Tuning a minibinder against thiosulfate sulfurtransferase

The target is a thiosulfate sulfurtransferase from Bacillota, and the sequence used here may be just one domain of the protein. The site combines a largely hydrophobic helical surface with neighbouring loops that offer aromatic rings, charged side chains and exposed backbone.

Target sequence: MKRDLKEVQIIDTREKDEYDGAVKYGEKIGGHIPEAINIPFSTLFNDNGTLKSNSDIETILTEAGITKDKKVVSYCTAGIRSAYMTIVLEMLGYSDSLNYDDSFYSWAASSSSEVIK

Starting minibinder, 66 residues: QIYRFPGYEYLKATLYYVDEEDLIKKYLSDVKYYVRFRPRDENGNIVRVVAAITYDGEPRLFVLKQ

Predicted starting complex, target first:
Amino acid sequence: MKRDLKEVQIIDTREKDEYDGAVKYGEKIGGHIPEAINIPFSTLFNDNGTLKSNSDIETILTEAGITKDKKVVSYCTAGIRSAYMTIVLEMLGYSDSLNYDDSFYSWAASSSSEVIK
Amino acid sequence: QIYRFPGYEYLKATLYYVDEEDLIKKYLSDVKYYVRFRPRDENGNIVRVVAAITYDGEPRLFVLKQ
Repeated sequence: MKRDLKEVQIIDTREKDEYDGAVKYGEKIGGHIPEAINIPFSTLFNDNGTLKSNSDIETILTEAGITKDKKVVSYCTAGIRSAYMTIVLEMLGYSDSLNYDDSFYSWAASSSSEVIK
Repeated sequence: QIYRFPGYEYLKATLYYVDEEDLIKKYLSDVKYYVRFRPRDENGNIVRVVAAITYDGEPRLFVLKQ
């Protein structure tokens, strides 16, 4: 019997050190949501603070393994950085995308949540 | 600075404190894409926020007044 593939792709838009376990904002525990792929929010922008071109961002997403055939959920610590990832995903045709507004604050606070470091 | 959000220091967005009417009338004409969402502030209170990208690619963040 073939195992079902995951229905949801998860993007952690925090910096790599946060993804790896650093606690910067009073989170109960450090780490990331299981299966989350780290795409730091900062990589979406040019040095001058403007959004990168569509083709540059598409390359970032595809090289990270994000595909358009499945839902994408983005998070950060409190939902601000990941809101911009949601905009970018919508712009590029990832039409089934969602911002996890409560983000890692909520995930880390739940005693039933699994966290990877 | 009325609100501090985790990770704001990585964002080069201009931060605005506006009511929704002013957002629509004064600021959205420059905005190419935006998303509305409801993050929690440092005190755990739900805040209405709009993340936006202008036609020039500039990020903006709007905190909506009550």

All the structures and outcomes here are computed predictions, and none has been tested in the lab.

The starting binder lays three strands across the target helix that carries Ile80, Tyr84 and Ile87, while a binder loop reaches toward the target's Tyr25 and Phe41. Each mutant is made from the running best, initially this starting design, and compared with it.

The first mutant is Glu9Met. The binder's Glu9 sits in the loop and hydrogen bonds to target Tyr25. After the substitution, the binder is predicted to hold the target more loosely than the running best does. Met9 finds no lasting contact, and neighbouring Tyr10 loses its hydrogen bond to target Lys24. Methionine is a poor hydrogen bond acceptor, so it probably cannot stand in for the carboxylate.

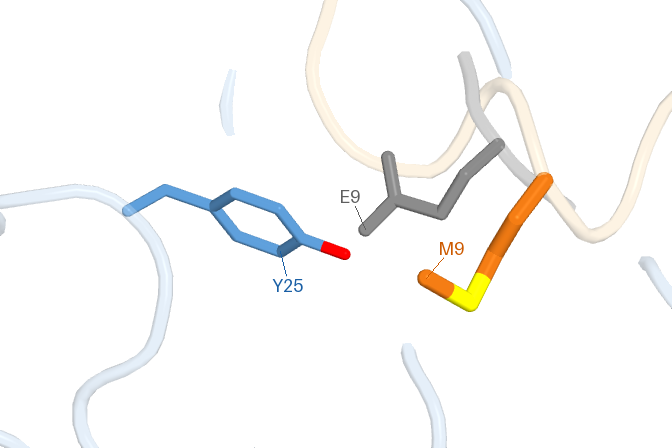
Glu9Met beside target Tyr25, with the old side chain in gray, the new one in orange and the target in blue. Each close-up shows one of several predicted models, with close polar atoms joined by dashes; the description keeps to bonds found in a majority of the models.

Next come Phe37Met and Ala52Met together. Phe37, on the binder's second strand, rests against target Gly79, Ile80, Ala83 and Asp101, while Ala52, on the third, only grazes target Tyr84 and Ile87. This mutant is modelled as a far weaker binder. It cannot be placed reliably on the target, so there are no new contacts to interpret. Losing the flat ring, adding bulk at position 52, or both could be responsible.

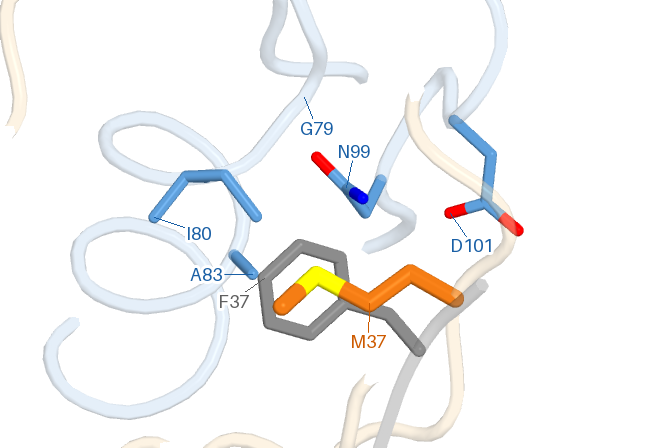
Phe37Met with target Gly79, Ile80, Ala83, Asn99 and Asp101.

Val35Lys changes a second-strand residue that touches target Ala83 and Ile87. The binder with this substitution is predicted to outbind the running best, and takes its place. Lys35 still lies against Ile87 and adds a salt bridge to target Glu90. Nearby, binder Tyr33 gains a hydrogen bond to Glu90 and binder Lys32 meets target Met91, although Phe37 gives up some packing. Lysine seems to suit the edge of a hydrophobic patch, where its carbon chain can cover nonpolar surface while its charged tip reaches an acid.

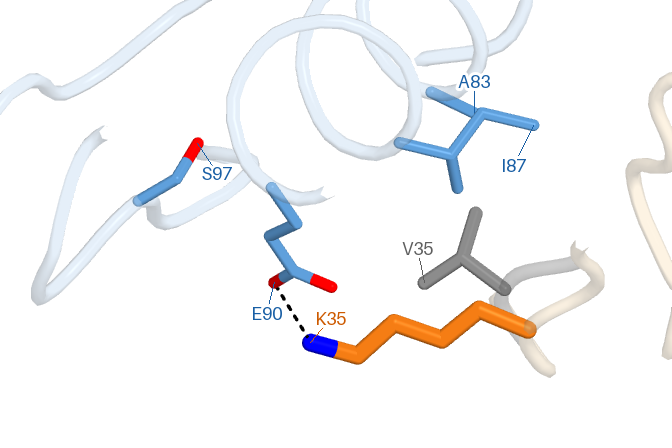
Val35Lys with target Ala83, Ile87, Glu90 and Ser97.

Another mutant pairs Tyr10Gly with Pro59Leu. In the loop, Tyr10 touches target Glu15 and Arg81 and hydrogen bonds to Lys24. On the fourth strand, Pro59 sits against target Phe45 and Tyr84. Together the substitutions weaken predicted binding. Leu59 keeps proline's partners and also reaches target Phe41 and Leu51, but Gly10 makes no stable contact. Stripping the side chain from position 10, and perhaps loosening the loop, may cost more than the added packing returns.

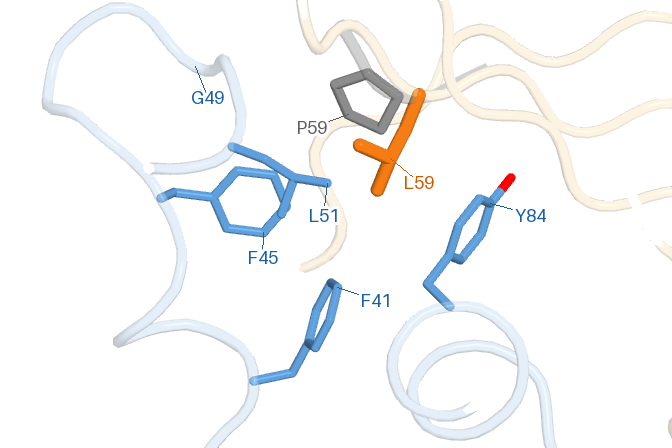
Pro59Leu with target Phe41, Phe45, Leu51 and Tyr84.

Lys35Arg and Arg40Asp both alter charged residues on the second strand. Lys35 pairs with target Glu90, while Arg40 pairs with target Asp102 and makes a backbone hydrogen bond to Ala78. The mutant is dropped, with far worse computed binding and no dependable bound structure. Aspartate would put a negative charge near Asp102, which makes repulsion plausible, but the bulkier arginine tip at position 35 could also contribute.

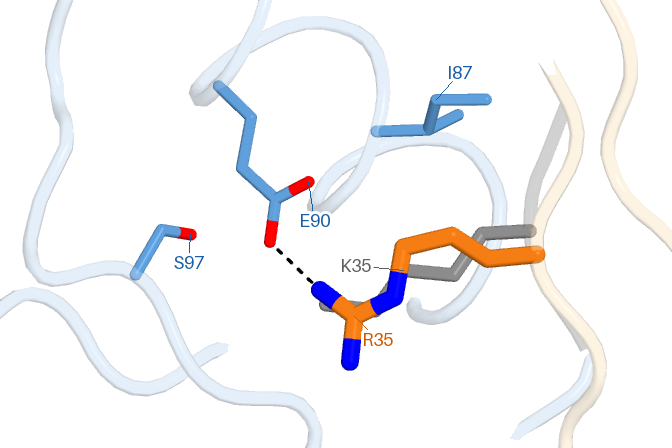
Lys35Arg with target Ile87, Glu90 and Ser97.

Back in the loop, Phe5Ile comes with Leu11Lys. Phe5 leans on target Ile80, and Leu11 on the rings of target Phe41 and Tyr84. After these substitutions, the binder is expected to hold on far more loosely. Ile5 still reaches Ile80, but Lys11 has no settled partner, and binder Tyr10 loses its contacts with target Lys24 and Arg81. The likelier culprit is the charge placed where leucine covered an aromatic patch, though neither change is tested alone.

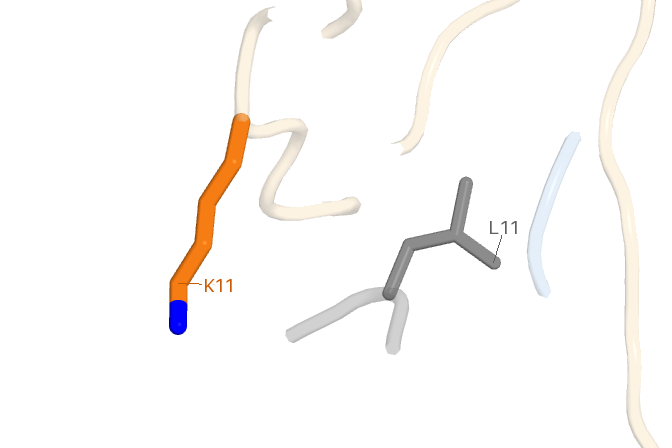
Leu11Lys, with the earlier binder overlaid on the mutant's pose.

Glu9Lys and Pro39Glu are tried together. Glu9 lies against target Tyr25 and hydrogen bonds to it, while Pro39, on the second strand, covers target Gly79 and Ile80. In the prediction, this binder underperforms the running best by a wide margin. Lys9 lets go of Tyr25. Glu39 keeps proline's contacts and hydrogen bonds to target Asn99, but it also sits close to the target's negative Asp101. The lost loop contact and the repulsion between acids may both count against it.

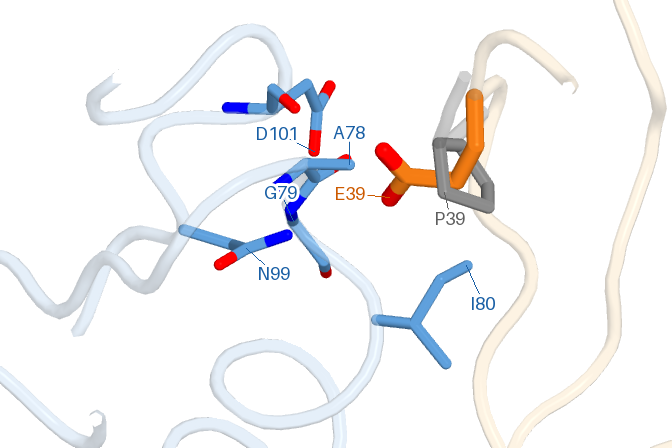
Pro39Glu with target Gly79, Ile80, Asn99 and Asp101.

Pro6Glu replaces a loop proline nestled among target Tyr25, Thr77, Ala78 and Tyr105. The substitution weakens modelled binding. Glu6 stays in the same niche but no longer reaches Tyr105. Proline rings stack well against aromatic side chains and restrain the backbone, and a flexible, charged glutamate probably does both jobs less well.

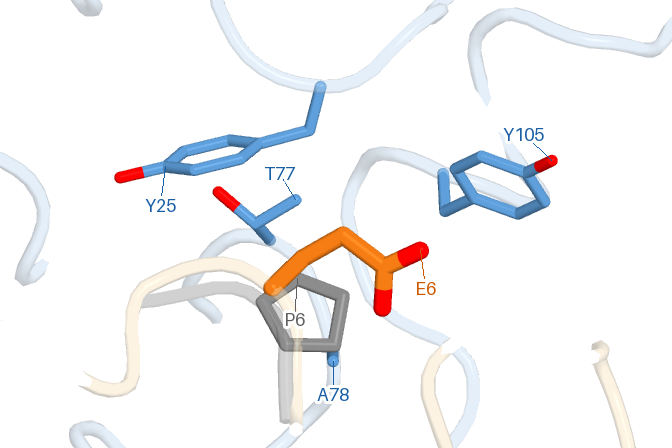
Pro6Glu with target Tyr25, Thr77, Ala78 and Tyr105.

Ile53Leu and Leu61Met each exchange one hydrophobic side chain for another. Ile53, on the third strand, touches target Tyr84, Ile87 and Met91. Leu61, on the fourth, touches target Ile80, and its backbone hydrogen bonds to Tyr84. This mutant is set aside, as its predicted binding is far worse. Leu53 retains only Ile87, Met61 retains only Ile80, and binder Pro6 slips away from target Tyr105. Side chain shape appears to matter here, beyond simple greasiness, although the blame cannot be divided between the positions.

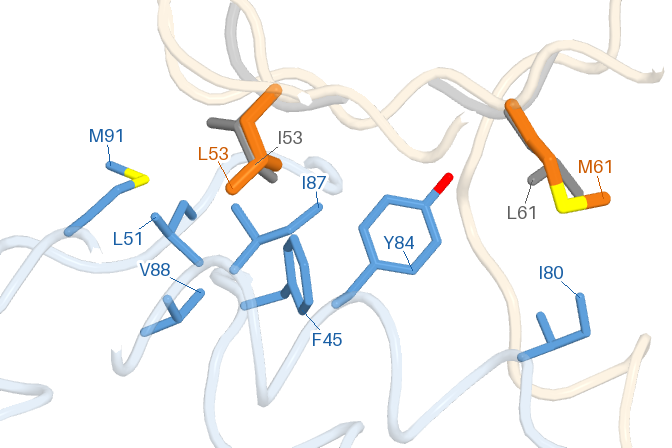
Ile53Leu and Leu61Met with target Phe45, Ile80, Tyr84, Ile87 and Met91.

Lys32Arg changes a second-strand residue that rests on target Met91. Afterward, the binder is predicted to hold the target about as tightly as before, and the running best keeps its lysine. Arg32 makes the same contact, which suggests that either long, positive side chain can serve.

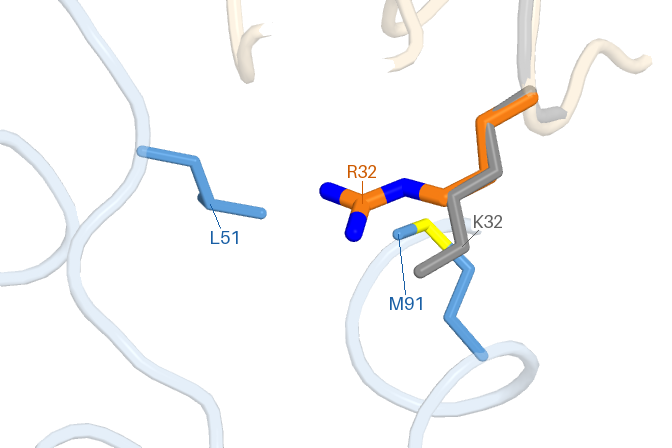
Lys32Arg with target Leu51 and Met91.

Pro6Ala is combined with Arg60Tyr. Pro6 fills the niche by target Tyr25 and Tyr105, and Arg60, on the fourth strand, hydrogen bonds to target Tyr84 through its backbone. The result is computed to be a much weaker binder, with no trustworthy placement on the target. Losing proline is a reasonable suspect given Pro6Glu, but the new tyrosine could also disturb its strand.

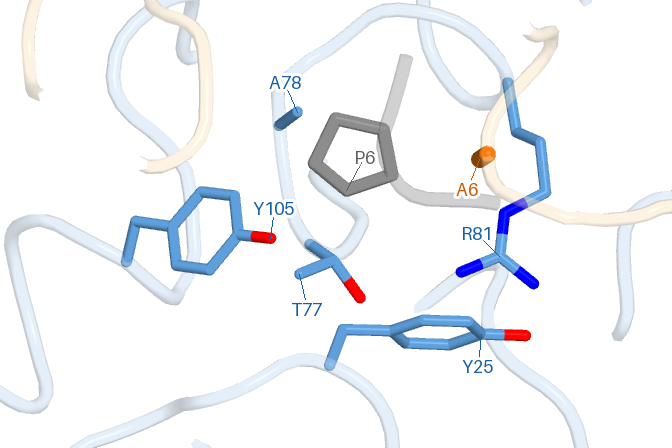
Pro6Ala with target Tyr25, Thr77, Ala78, Arg81 and Tyr105.

Glu9Lys appears again, now with Gly57Glu. Glu9 hydrogen bonds to target Tyr25, and Gly57, on the fourth strand, bonds backbone to backbone with target Leu51. This binder is predicted to underperform the running best. Glu57 preserves the backbone bond, whereas Lys9 again has no steady partner, and binder Leu61 loses touch with target Ile80. Taken with Glu9Met, this points toward the missing Tyr25 interaction, without clearing Glu57.

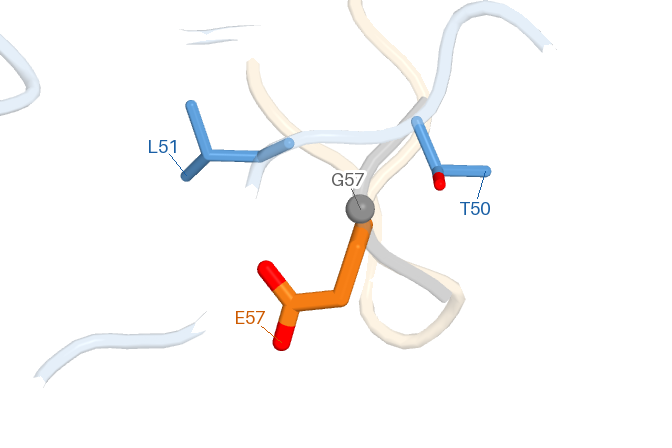
Gly57Glu with target Thr50 and Leu51.

Pro39Val swaps the proline lying over target Gly79 and Ile80 for another compact, nonpolar residue. It leaves predicted binding about as it is, and the running best is unchanged. Val39 covers the same target residues, so this spot apparently does not depend on the proline ring.

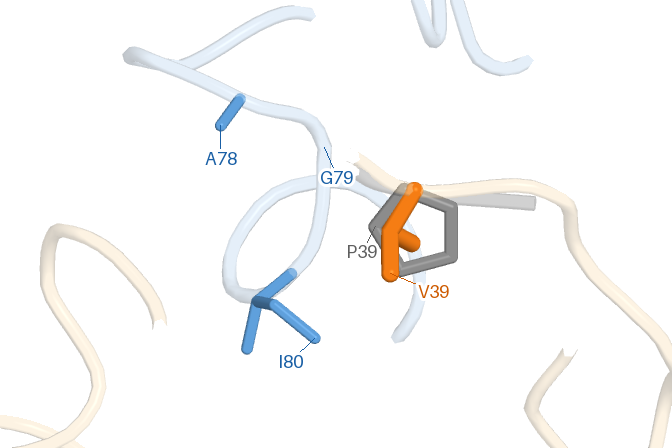
Pro39Val with target Ala78, Gly79 and Ile80.

Pro6Met and Ala52Arg follow. Pro6 sits against target Tyr25, Thr77, Ala78 and Tyr105, while Ala52 just brushes target Tyr84 and Ile87. The mutant is discarded because it is modelled to bind far worse. Its position on the target is too uncertain for contacts to explain why. Both mutants that enlarge Ala52 end this way, hinting at limited room, but each also replaces a well-packed interface residue.

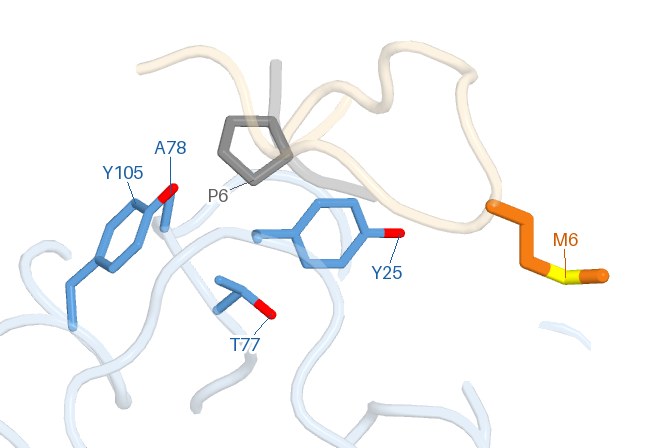
Pro6Met overlaid on the earlier design's pose, with target Tyr25, Thr77, Ala78 and Tyr105.

Pro59Trp puts a large aromatic side chain where proline touches target Phe45 and Tyr84. After the change, the binder's predicted grip is looser. Trp59 additionally reaches target Leu51, Ile87 and Val88, yet binder Gly57 loses its backbone bond to Leu51, Ile53 comes off target Tyr84, and Tyr10 loses its bond to target Lys24. Tryptophan may be too large to fit without displacing its neighbours, so touching more of the target need not help.

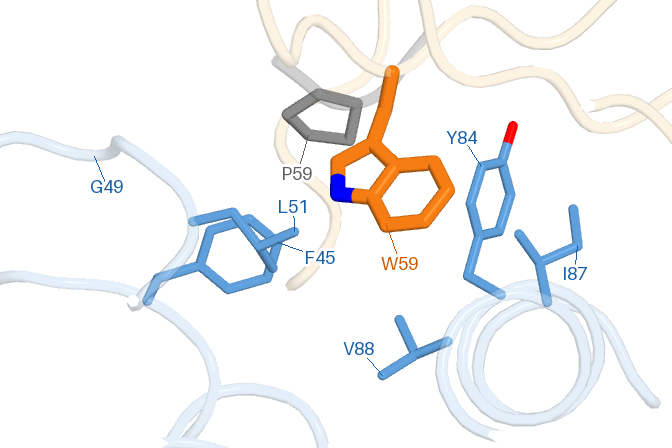
Pro59Trp with target Phe45, Leu51, Tyr84, Ile87 and Val88.

Pro6Gln and Tyr10Phe both fall in the loop. Pro6 occupies its niche by target Tyr25, while Tyr10 contacts target Glu15, Lys24 and Arg81. This mutant is expected to be a weaker binder than the running best. Gln6 makes no lasting contact, and Phe10 shifts to target Ile80 and Tyr84. Binder Glu9 also loses its bond to Tyr25, and binder Leu11 leaves Tyr84, suggesting that the loop as a whole has moved.

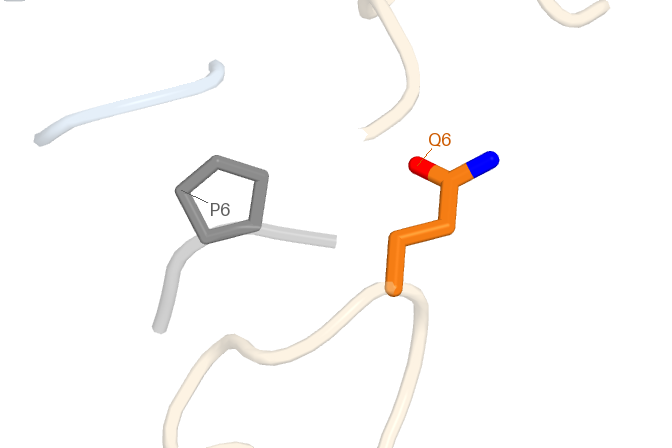
Pro6Gln, with the earlier binder overlaid on the mutant's pose.

Tyr10Gln is paired with Arg40His. Tyr10 lies against target Glu15 and Arg81 and hydrogen bonds to Lys24, while Arg40 has its salt bridge to target Asp102 and backbone bond to Ala78. This binder is predicted to outbind the running best, and both substitutions are carried forward. Gln10 touches target Phe41 and hydrogen bonds to Arg81. His40 keeps the backbone bond without the salt bridge, and binder Gly7 loses its bond to target Tyr25. The new link to Arg81 may help, but neither substitution can be credited alone. The Lys24 bond and Asp102 salt bridge appear dispensable in this combination.

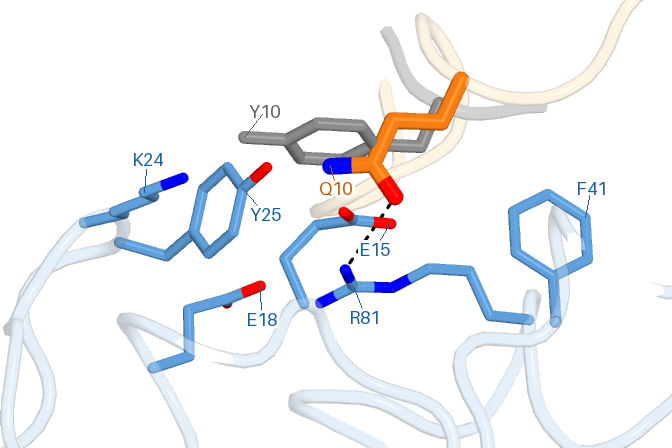
Tyr10Gln with target Glu15, Lys24, Phe41 and Arg81.

Phe5Tyr and Lys12Gly alter the loop again. Phe5 rests on target Ile80, while Lys12 touches target Gly49 and hydrogen bonds to the backbone of Asp47. The pair weakens computed binding. Tyr5 only skims Ile80, Gly12 has no stable contact, and binder Ile53 parts from target Met91. Either the added hydroxyl near a hydrophobic surface or the missing lysine side chain could account for the decline.

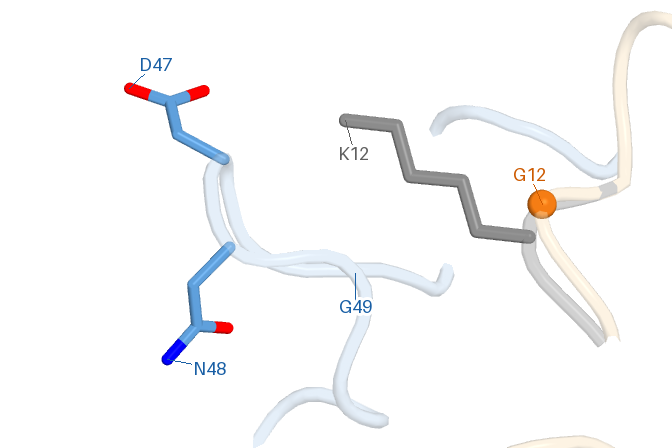
Lys12Gly with target Asp47, Asn48 and Gly49.

Pro39Val and Pro59Leu now come together. Pro39 covers target Gly79 and Ile80, and Pro59 touches target Phe45 and Tyr84. This mutant is a keeper, predicted to bind better, and becomes the running best. Val39 holds the same contacts, while Leu59 extends to target Phe41 and Leu51. The binder's loop adjusts too: among other shifts, Gly7 regains its bond to target Tyr25, Phe5 leaves target Ile80 and Lys12 loses its bond to target Asp47. Since Pro39Val alone made little difference earlier, leucine filling the hydrophobic patch is the likelier source of the gain, though it is never tested by itself.

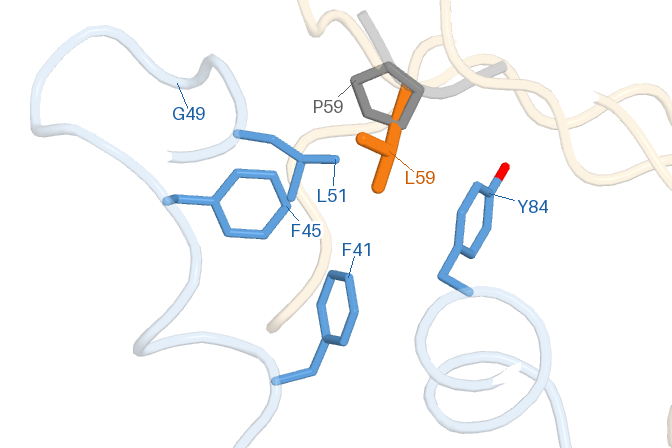
Pro59Leu with target Phe41, Phe45, Gly49, Leu51 and Tyr84.

The overall best design carries Tyr10Gln, Val35Lys, Pro39Val, Arg40His and Pro59Leu. It is predicted to bind far better than the starting design, and its interface is modelled with confidence.

Final sequence: QIYRFPGYEQLKATLYYVDEEDLIKKYLSDVKYYKRFRVHDENGNIVRVVAAITYDGELRLFVLKQ

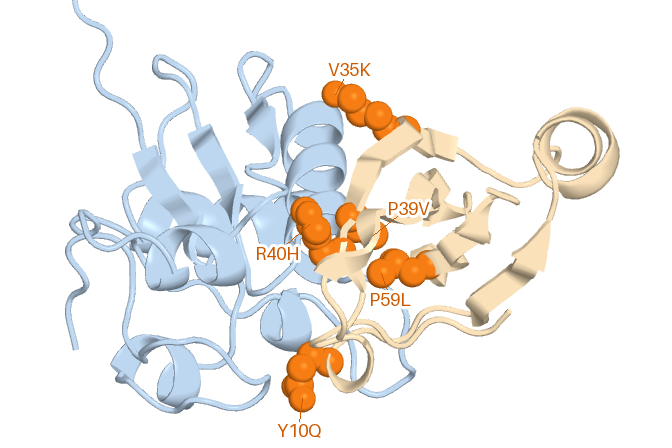
The whole final complex, with the target in pale blue, the binder in pale orange and the substituted side chains as orange spheres.

For this target, the predictions favor a closely fitted hydrophobic centre. Binder Leu11 and Leu59 cover the aromatic patch around target Phe41 and Tyr84, while binder Tyr33, Phe37, Ile53 and Leu61 line the target helix from Ile80 to Met91. Position 59 appears to suit a medium aliphatic side chain, and position 39 a compact nonpolar one such as proline or valine. Backbone hydrogen bonds hold the strands in place, joining binder His40 to target Ala78, Gly57 to target Leu51, and Arg60 and Leu61 to target Tyr84.

Around that centre, the predictions favor proline at binder position 6 and glutamate at 9, both facing target Tyr25, and lysine at 35 to reach target Glu90. Glutamine at 10 and histidine at 40 do well as a pair, and position 32 accepts lysine or arginine.

The clearest things to avoid are replacing the binder's Pro6 or Glu9 and putting tryptophan at 59. With less certainty, because the evidence comes from paired substitutions, the predictions also disfavor a charge at 11, acids at 39 or 40 near the target's Asp101 and Asp102, glycine at 10 or 12, bulk at 52, and reshaping the hydrophobic side chains at 37, 53 and 61.